# Side-chain changes in a minibinder against DsrE

The target is the bacterial sulfur reduction protein DsrE: MAEKKFVFIITHSFDNPDKAAGALQLATNMKAFDAEVDIFLMDKGVTLAKKGFAETVEWQKKDEFSPLHELIKTLSEDLDVKFYVCASCVKHFDIDKANLIPNAEIKPGSFLGEMLMERQGLTF

The starting minibinder is: SARPPPPLPKSDFSPKAVAQFLGGLRLLMGDPDSFDNVELAFDAFLWILKGYKETPDVVEFRRQLRELQAEFRALRARVEAAAQ

Backbone model:
């Protein structure tokens, strides 16, 4: 199999925490096997990059799996995975440079287009 | 845990680590819109494991991964048949 480079496009958060957590855990699994992984957040998914937000998400399965904020922290801080935040979504969710999680930055949709030239996109 | 695995993973095959690894796939198996992603993930992980030395922990992890893949494929077949 050819070398795998991924961009995980995550569009859910508080609205579907199972899917958000599943995607974050899968990204962590890919990193464990030394794949290249970046995350591009859009729609409600941008709230995952808002400092302090993931801790507020009620999720029935958090005791069975790692909490959302721990999954994010592992990827962002410990595994040095980039979190790109869709510029068109940030105003709606009160997100700016001052309240981002570590290793996150705001990017236009054209940046995702550039990533997809070299990476396999997985949308969640 | 407060401390993540090293940057280049020495794969942790403890029961807890394996359960967490497989748990992400189980979460996504509950969502038909993710089935293509789940199928791809199983194929990718099984292919990558072929490159590992056949230690007892690698053998056991592959066995569990194949068992879950079979469960997923049975689930997918039932869901897709019901949609016809």
């Amino acid at each position: 199999m050819a070398e795998k480079k991924f961009v995980f496009i995550i569009t859910h958060s508080f609205d579907n925490p199972d899917k958000a957590a599943g995607a974050l855990q899968l990204a962590t699994n890919m990193k464990a096997f030394d794949a290249e992984v970046d995350i591009f957040l859009m729609d409600k998914g941008v709230t995952l990059a808002k400092k302090g937000f993931a801790e507020t998400v009620e999720w029935q399965k958090k005791d069975e799996f790692s909490p959302l904020h721990e999954l994010i922290k592992t990827l962002s801080e410990d595994l040095d995975v980039k979190f790109y935040v869709c510029a068109s979504c940030v105003k709606h969710f009160d997100i700016d440079k001052a309240n981002l999680i570590p290793n996150a930055e705001i990017k236009p949709g054209s940046f995702l287009g550039e990533m997809l030239m070299e990476r396999q996109g997985l949308t969640f | 845990s407060a401390r993540p695995p090293p940057p280049l993973p020495k794969s942790d095959f403890s029961p807890k680590a394996v359960a967490q690894f497989l748990g992400g796939l189980r979460l996504l198996m509950g969502d038909p819109d993710s089935f293509d992603n789940v199928e791809l993930a199983f194929d990718a992980f099984l292919w990558i494991l072929k490159g590992y030395k056949e230690t007892p922990d690698v053998v056991e992890f592959r066995r569990q991964l194949r068992e879950l893949q079979a469960e997923f494929r049975a689930l997918r077949a039932r869901v897709e048949a019901a949609a016809q």

All structures here are computed, and every outcome is judged from a predicted interface rather than measured.

## Round 1: p.Asp31Glu and p.Lys50Asp

Binder Asp31, in a loop, forms a salt bridge with target Lys19, while Lys50 in helix 2 has no steady partner. With both changed, predicted affinity rises above the start, and this variant becomes the baseline.

Glu31 hydrogen-bonds to target Asn16 but loses the bridge and approaches the like-charged Asp18. Binder Asp33 now pairs with target Lys19, and Asp50 stays unengaged. Neither change can be credited alone.

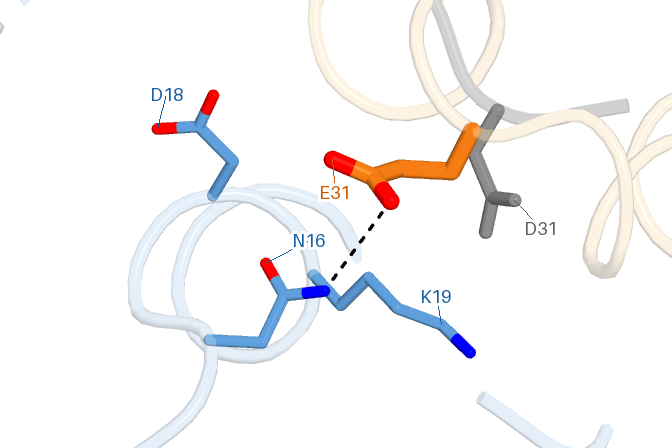
Binder p.Asp31Glu, with the old side chain gray, the new one orange, and target Asn16, Asp18 and Lys19 blue. Throughout, dashed lines are the polar contacts of just the one model drawn; the discussion ignores those that don't recur across predictions.

## Round 2: p.Phe21Pro

Phe21, in binder helix 1, rests against target Asn29 and Phe33, with a backbone hydrogen bond to Asn29. The proline variant is predicted to underperform the baseline badly. No reliable pose emerges, plausibly because proline both removes the aromatic ring and disrupts the helix.

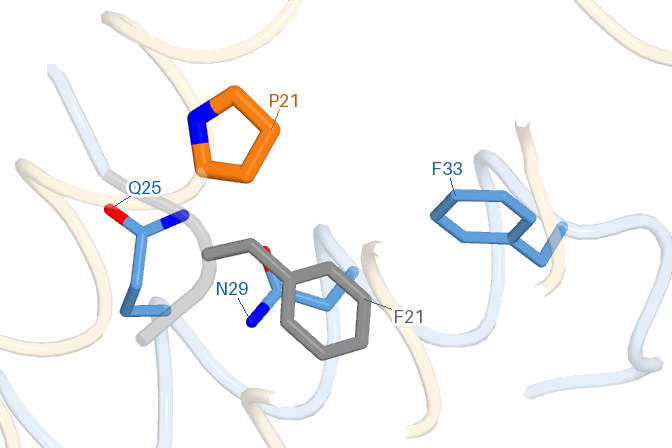
p.Phe21Pro, overlaid on the earlier pose, with target Gln25, Asn29 and Phe33.

## Round 3: p.Leu25Tyr and p.Phe45Ile

Binder Leu25 (helix 1) and Phe45 (helix 2) both touch target Leu26, and Phe45 also reaches Asn29 and Met30. Together the changes greatly weaken predicted binding. The binder's placement becomes uncertain; tyrosine may crowd this shared patch, or β-branched isoleucine may fit it poorly.

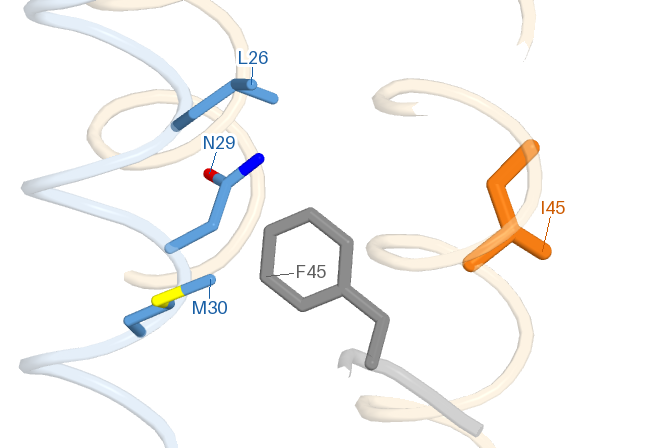
p.Phe45Ile, overlaid on the earlier pose, with target Leu26, Asn29 and Met30.

## Round 4: p.Leu27Ala

Leu27, in binder helix 1, nestles among target Asp18, Ala21, Gly22, Trp59, Lys61 and Phe65. With alanine, modelled engagement wanes sharply. There is no convincing complex, presumably because a methyl group cannot fill this partly aromatic pocket.

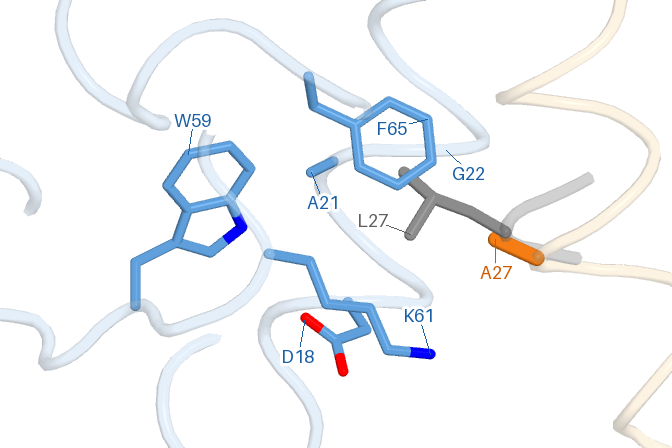
p.Leu27Ala beside target Ala21, Gly22, Trp59 and Phe65.

## Round 5: p.Asn37Ile and p.Phe61Tyr

Binder Asn37, in helix 2, hydrogen-bonds to the backbone of target Thr123 and touches Phe124; binder Phe61, in helix 3, meets target Phe33. Predicted affinity sinks far below the baseline.

Ile37 lies against target Leu122 and Phe124 but cannot supply that hydrogen bond, and Tyr61 has no steady contact. Either loss could be responsible.

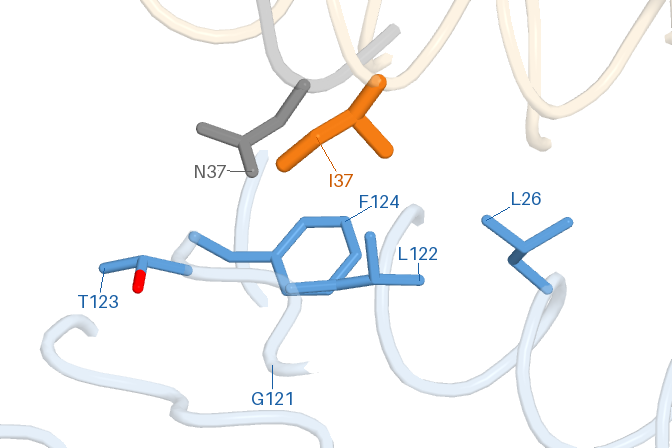
p.Asn37Ile beside target Leu122, Thr123 and Phe124.

## Round 6: p.Leu28Gln

Binder Leu28, in helix 1, contacts target Lys19, Gly22, Leu26 and Phe124. In the prediction, the glutamine variant trails the baseline by a wide margin. It finds no dependable pose, likely because burying an amide in this largely nonpolar site is costly.

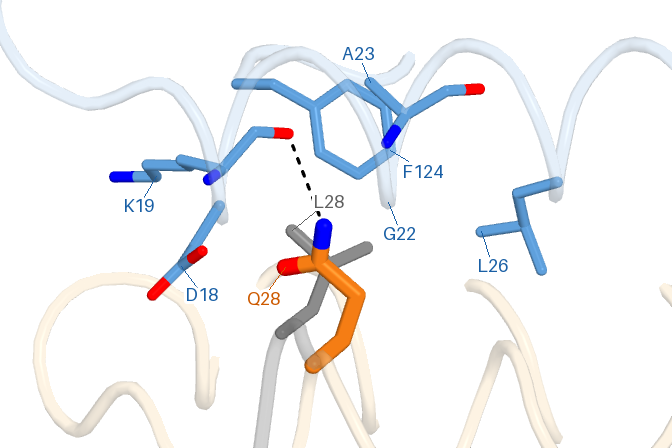
p.Leu28Gln beside target Lys19, Gly22, Leu26 and Phe124.

## Round 7: p.Pro6Arg and p.Pro9Met

In the binder's N-terminal loop, Pro6 has no steady partner and Pro9 touches target Leu79. The pair of changes weakens computed binding.

Arg6 stays free, Met9 only grazes target Ala32, and binder Trp47 and Ile48 lose target Phe6. The prolines may help by stiffening the loop, though the contacts do not establish that.

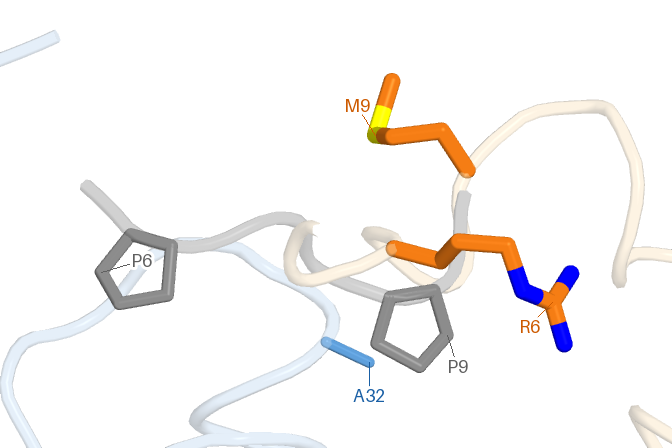
p.Pro9Met and p.Pro6Arg with target Ala32, the old binder overlaid on the new pose.

## Round 8: p.Leu27Gly and p.Asp33Phe

Binder Leu27 fills the pocket by target Trp59 and Phe65, while Asp33, in binder helix 2, pairs with target Lys19. Predicted engagement falls steeply, and no trustworthy pose remains. Glycine would empty the pocket and loosen the helix, and phenylalanine cannot keep the salt bridge.

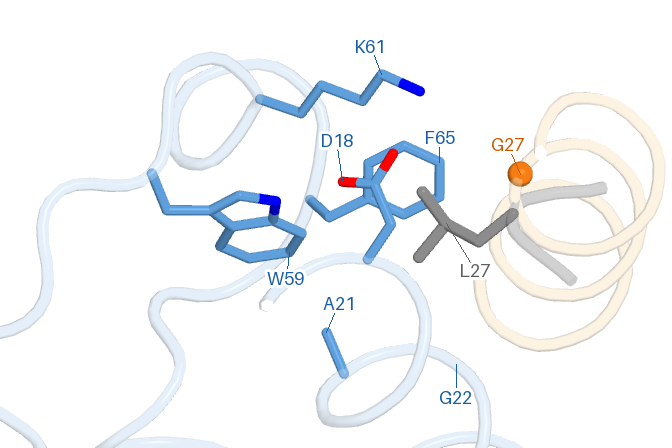
p.Leu27Gly, overlaid on the earlier pose, with target Ala21, Trp59 and Phe65.

## Round 9: p.Gly23Met and p.Leu27Phe

Binder Gly23 just brushes target Phe65, one helical turn from Leu27 in its pocket. With both enlarged, expected affinity drops far below the baseline. The binder cannot be placed reliably, perhaps because the added bulk holds helix 1 off the target.

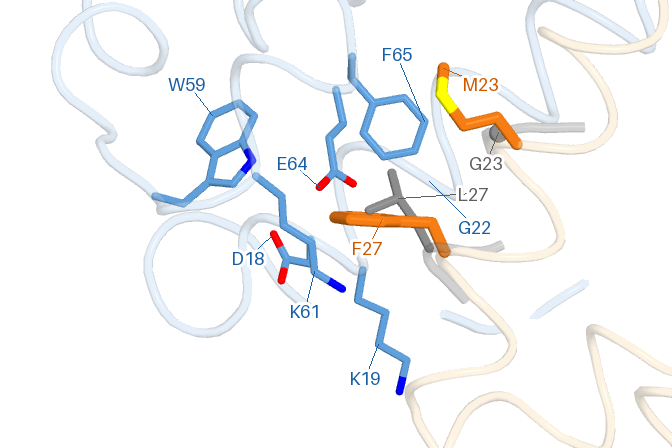
p.Leu27Phe and p.Gly23Met beside target Trp59, Lys61 and Phe65.

## Round 10: p.Pro9Phe and p.Leu27Trp

Aromatic residues replace binder Pro9, which touches target Leu79, and the pocket residue Leu27. This variant is computed to fall far short of the baseline. Its pose is unresolved; tryptophan is probably too large for the pocket, although the loop change may contribute.

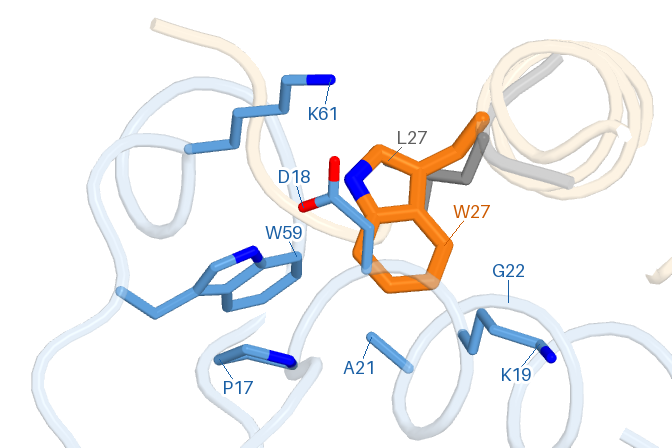
p.Leu27Trp, overlaid on the earlier pose, with target Asp18, Gly22 and Trp59.

## Round 11: p.Glu31Asp and p.Gly51Asp

Binder Glu31 contacts target Asn16 and Lys19 close to Asp18, while Gly51 in binder helix 2 has no steady partner. The two changes strengthen predicted binding and enter the baseline.

Asp31 keeps the Asn16 hydrogen bond and recovers the Lys19 salt bridge, and Asp51 adds a bridge to target Lys4. Better charge pairing is the likely reason, with each site's share unknown.

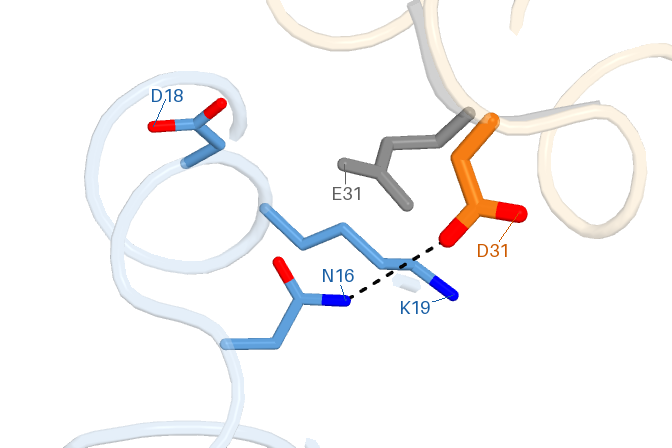
p.Glu31Asp beside target Asn16, Asp18 and Lys19.

## Round 12: p.Pro9Ala and p.Leu27Ala

Binder Pro9 now skims target Ala32, and Leu27 contacts target Asp18, Ala21, Gly22, Lys61 and Phe65. Modelled engagement declines sharply. Ala9 still skims Ala32, but Ala27 retains only Phe65, which points to the underfilled pocket, as in round 4.

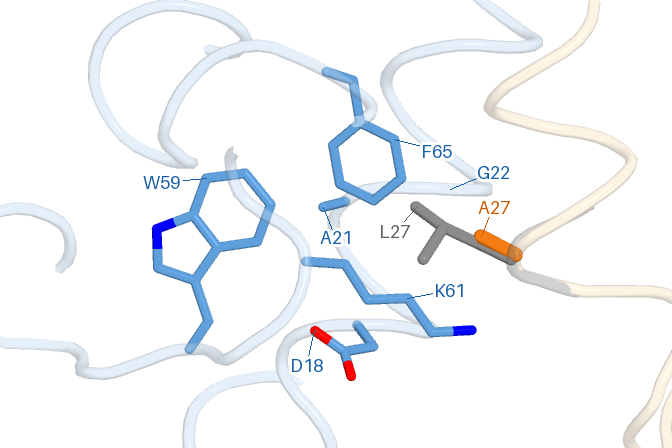
p.Leu27Ala beside target Asp18, Ala21, Gly22 and Phe65.

## Round 13: p.Ser1Ile and p.Asp51Tyr

Ser1, at the binder's tip, makes no lasting contact, whereas Asp51 pairs with target Lys4. Predicted affinity ends up far below the baseline. Neither new residue engages the target, and binder Ile48 loses target Met30. The missing salt bridge is the likeliest cause.

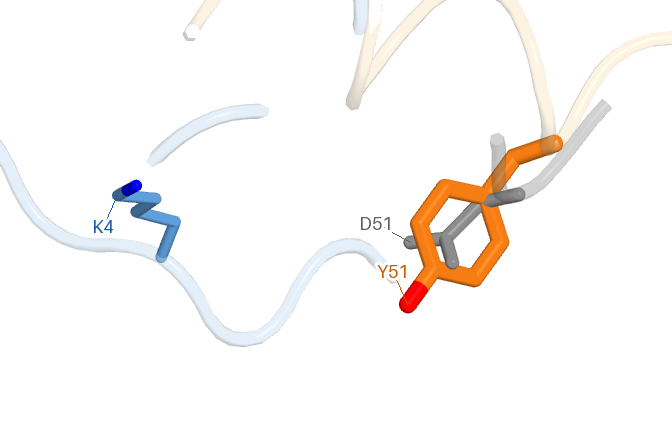
p.Asp51Tyr with target Lys4.

## Round 14: p.Asn37Ser

Binder Asn37 lies against target Thr123 and Phe124, hydrogen-bonded to the Thr123 backbone. The serine variant is predicted to underperform the baseline. Ser37 keeps the bond and the Phe124 contact but loses the packing against Thr123, suggesting that size matters alongside hydrogen bonding.

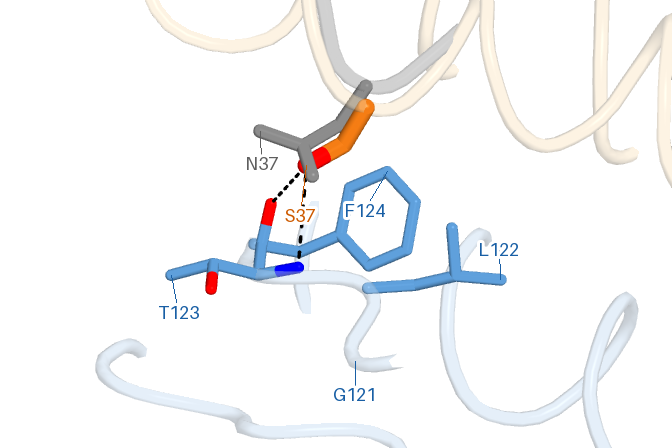
p.Asn37Ser beside target Thr123 and Phe124.

## Round 15: p.Leu27Ile and p.Leu49Ala

Binder Leu27 occupies its pocket, while Leu49 in helix 2 has no steady target contact. Changing both weakens modelled binding.

Ile27 keeps target Asp18, Lys61 and Phe65 but misses Ala21 and Gly22, and binder Phe21 loses its hydrogen bond to target Asn29. β-branching may seat helix 1 differently, though Ala49, still unengaged, could affect the fold.

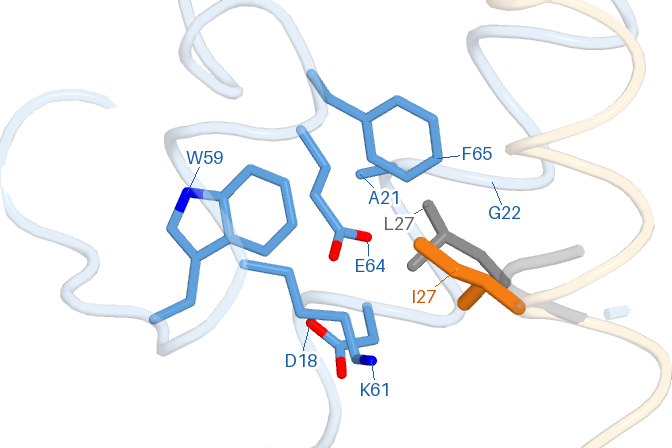
p.Leu27Ile beside target Asp18, Ala21, Gly22 and Phe65.

## Round 16: p.Ile48Val and p.Phe61Ala

Binder Ile48, in helix 2, touches target Lys4, Phe6 and Met30, and binder Phe61 touches target Phe33. Predicted engagement persists about unchanged, and the baseline stays.

Ala61 loses contact, but binder Val48 and Phe45 now reach target Phe33, and Val48 retains Phe6 and Met30. This repacking seems to compensate for the smaller side chains.

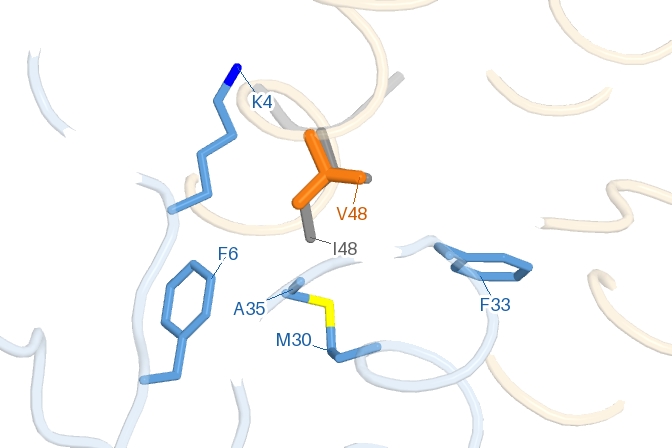
p.Ile48Val beside target Phe6, Met30 and Phe33.

## Round 17: p.Arg3His and p.Leu25Glu

Arg3, in the binder's opening loop, has no steady partner, while Leu25 rests on target Leu26. Expected affinity sinks far below the baseline, with no credible pose. A carboxylate forced against a hydrophobic surface is the more plausible culprit.

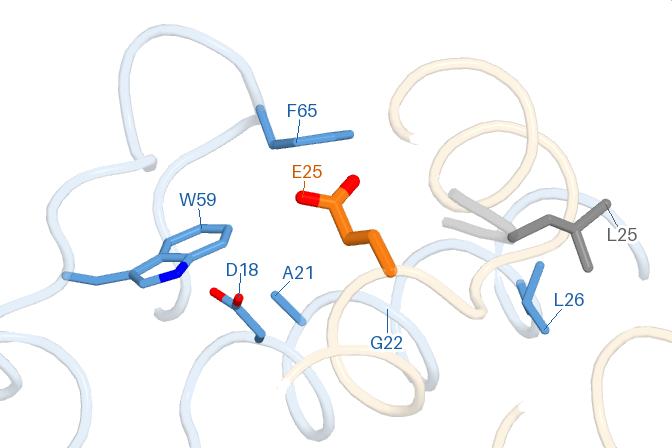
p.Leu25Glu, overlaid on the earlier pose, with target Gly22 and Leu26.

## Round 18: p.Phe45Met

Binder Phe45 lies across target Leu26, Asn29 and Met30. The methionine variant is predicted to outperform the baseline and replaces it.

Met45 contacts target Phe33 instead. Binder Ala17 gains Phe33 and a backbone hydrogen bond to target Asn29, and binder Gln20 meets target Gln25, although Phe21 and Tyr52 of the binder stop packing against Phe33. Flexible methionine may let helix 1 settle more favorably.

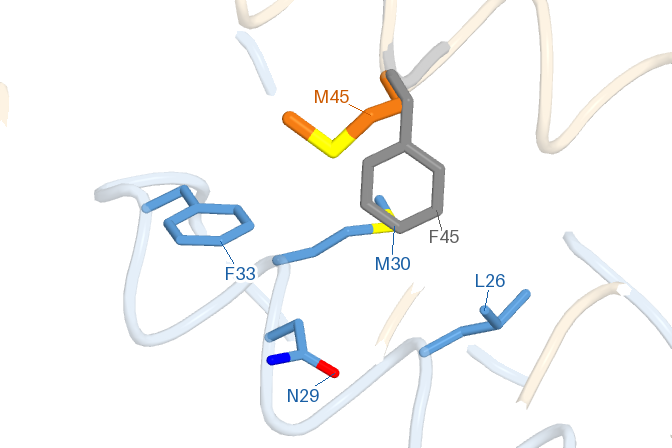
p.Phe45Met beside target Leu26, Asn29, Met30 and Phe33.

## The final design and what DsrE wants

The best design, predicted to bind far better than the start, carries p.Phe45Met, p.Lys50Asp and p.Gly51Asp: SARPPPPLPKSDFSPKAVAQFLGGLRLLMGDPDSFDNVELAFDAMLWILDDYKETPDVVEFRRQLRELQAEFRALRARVEAAAQ

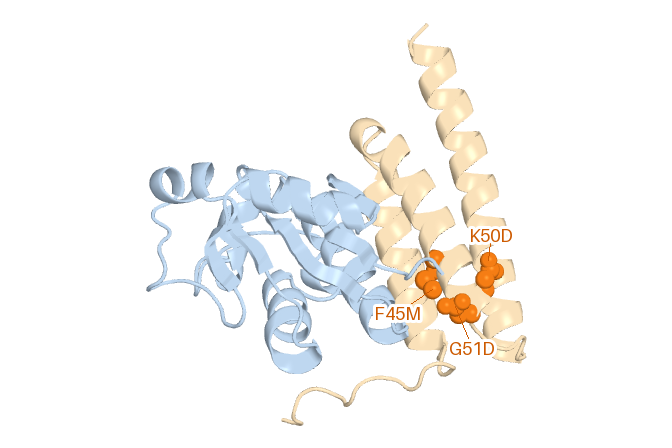
The final complex, with the target pale blue, the binder pale orange and side chains differing from the start as orange spheres.

The predictions favor a hydrophobic face on binder helix 1. Leu27 fills the pocket by target Trp59 and Phe65, while binder Phe21, Leu25 and Leu28 surround target Leu26. Every variant replacing Leu27 fares worse, whether the residue is smaller, aromatic or β-branched, although only alanine is tested alone.

On binder helix 2, they favor asparagine at 37 for the target's Thr123 backbone, and flexible, nonpolar methionine at 45 against target Phe33. Acidic binder residues at 31 and 51 complement target Lys19 and Lys4. Binder positions 48 and 61 tolerate smaller nonpolar side chains together.

The predictions argue against proline at binder position 21, polar or charged groups at 25 and 28, resizing Leu27, and giving up the salt bridges to the target's lysines.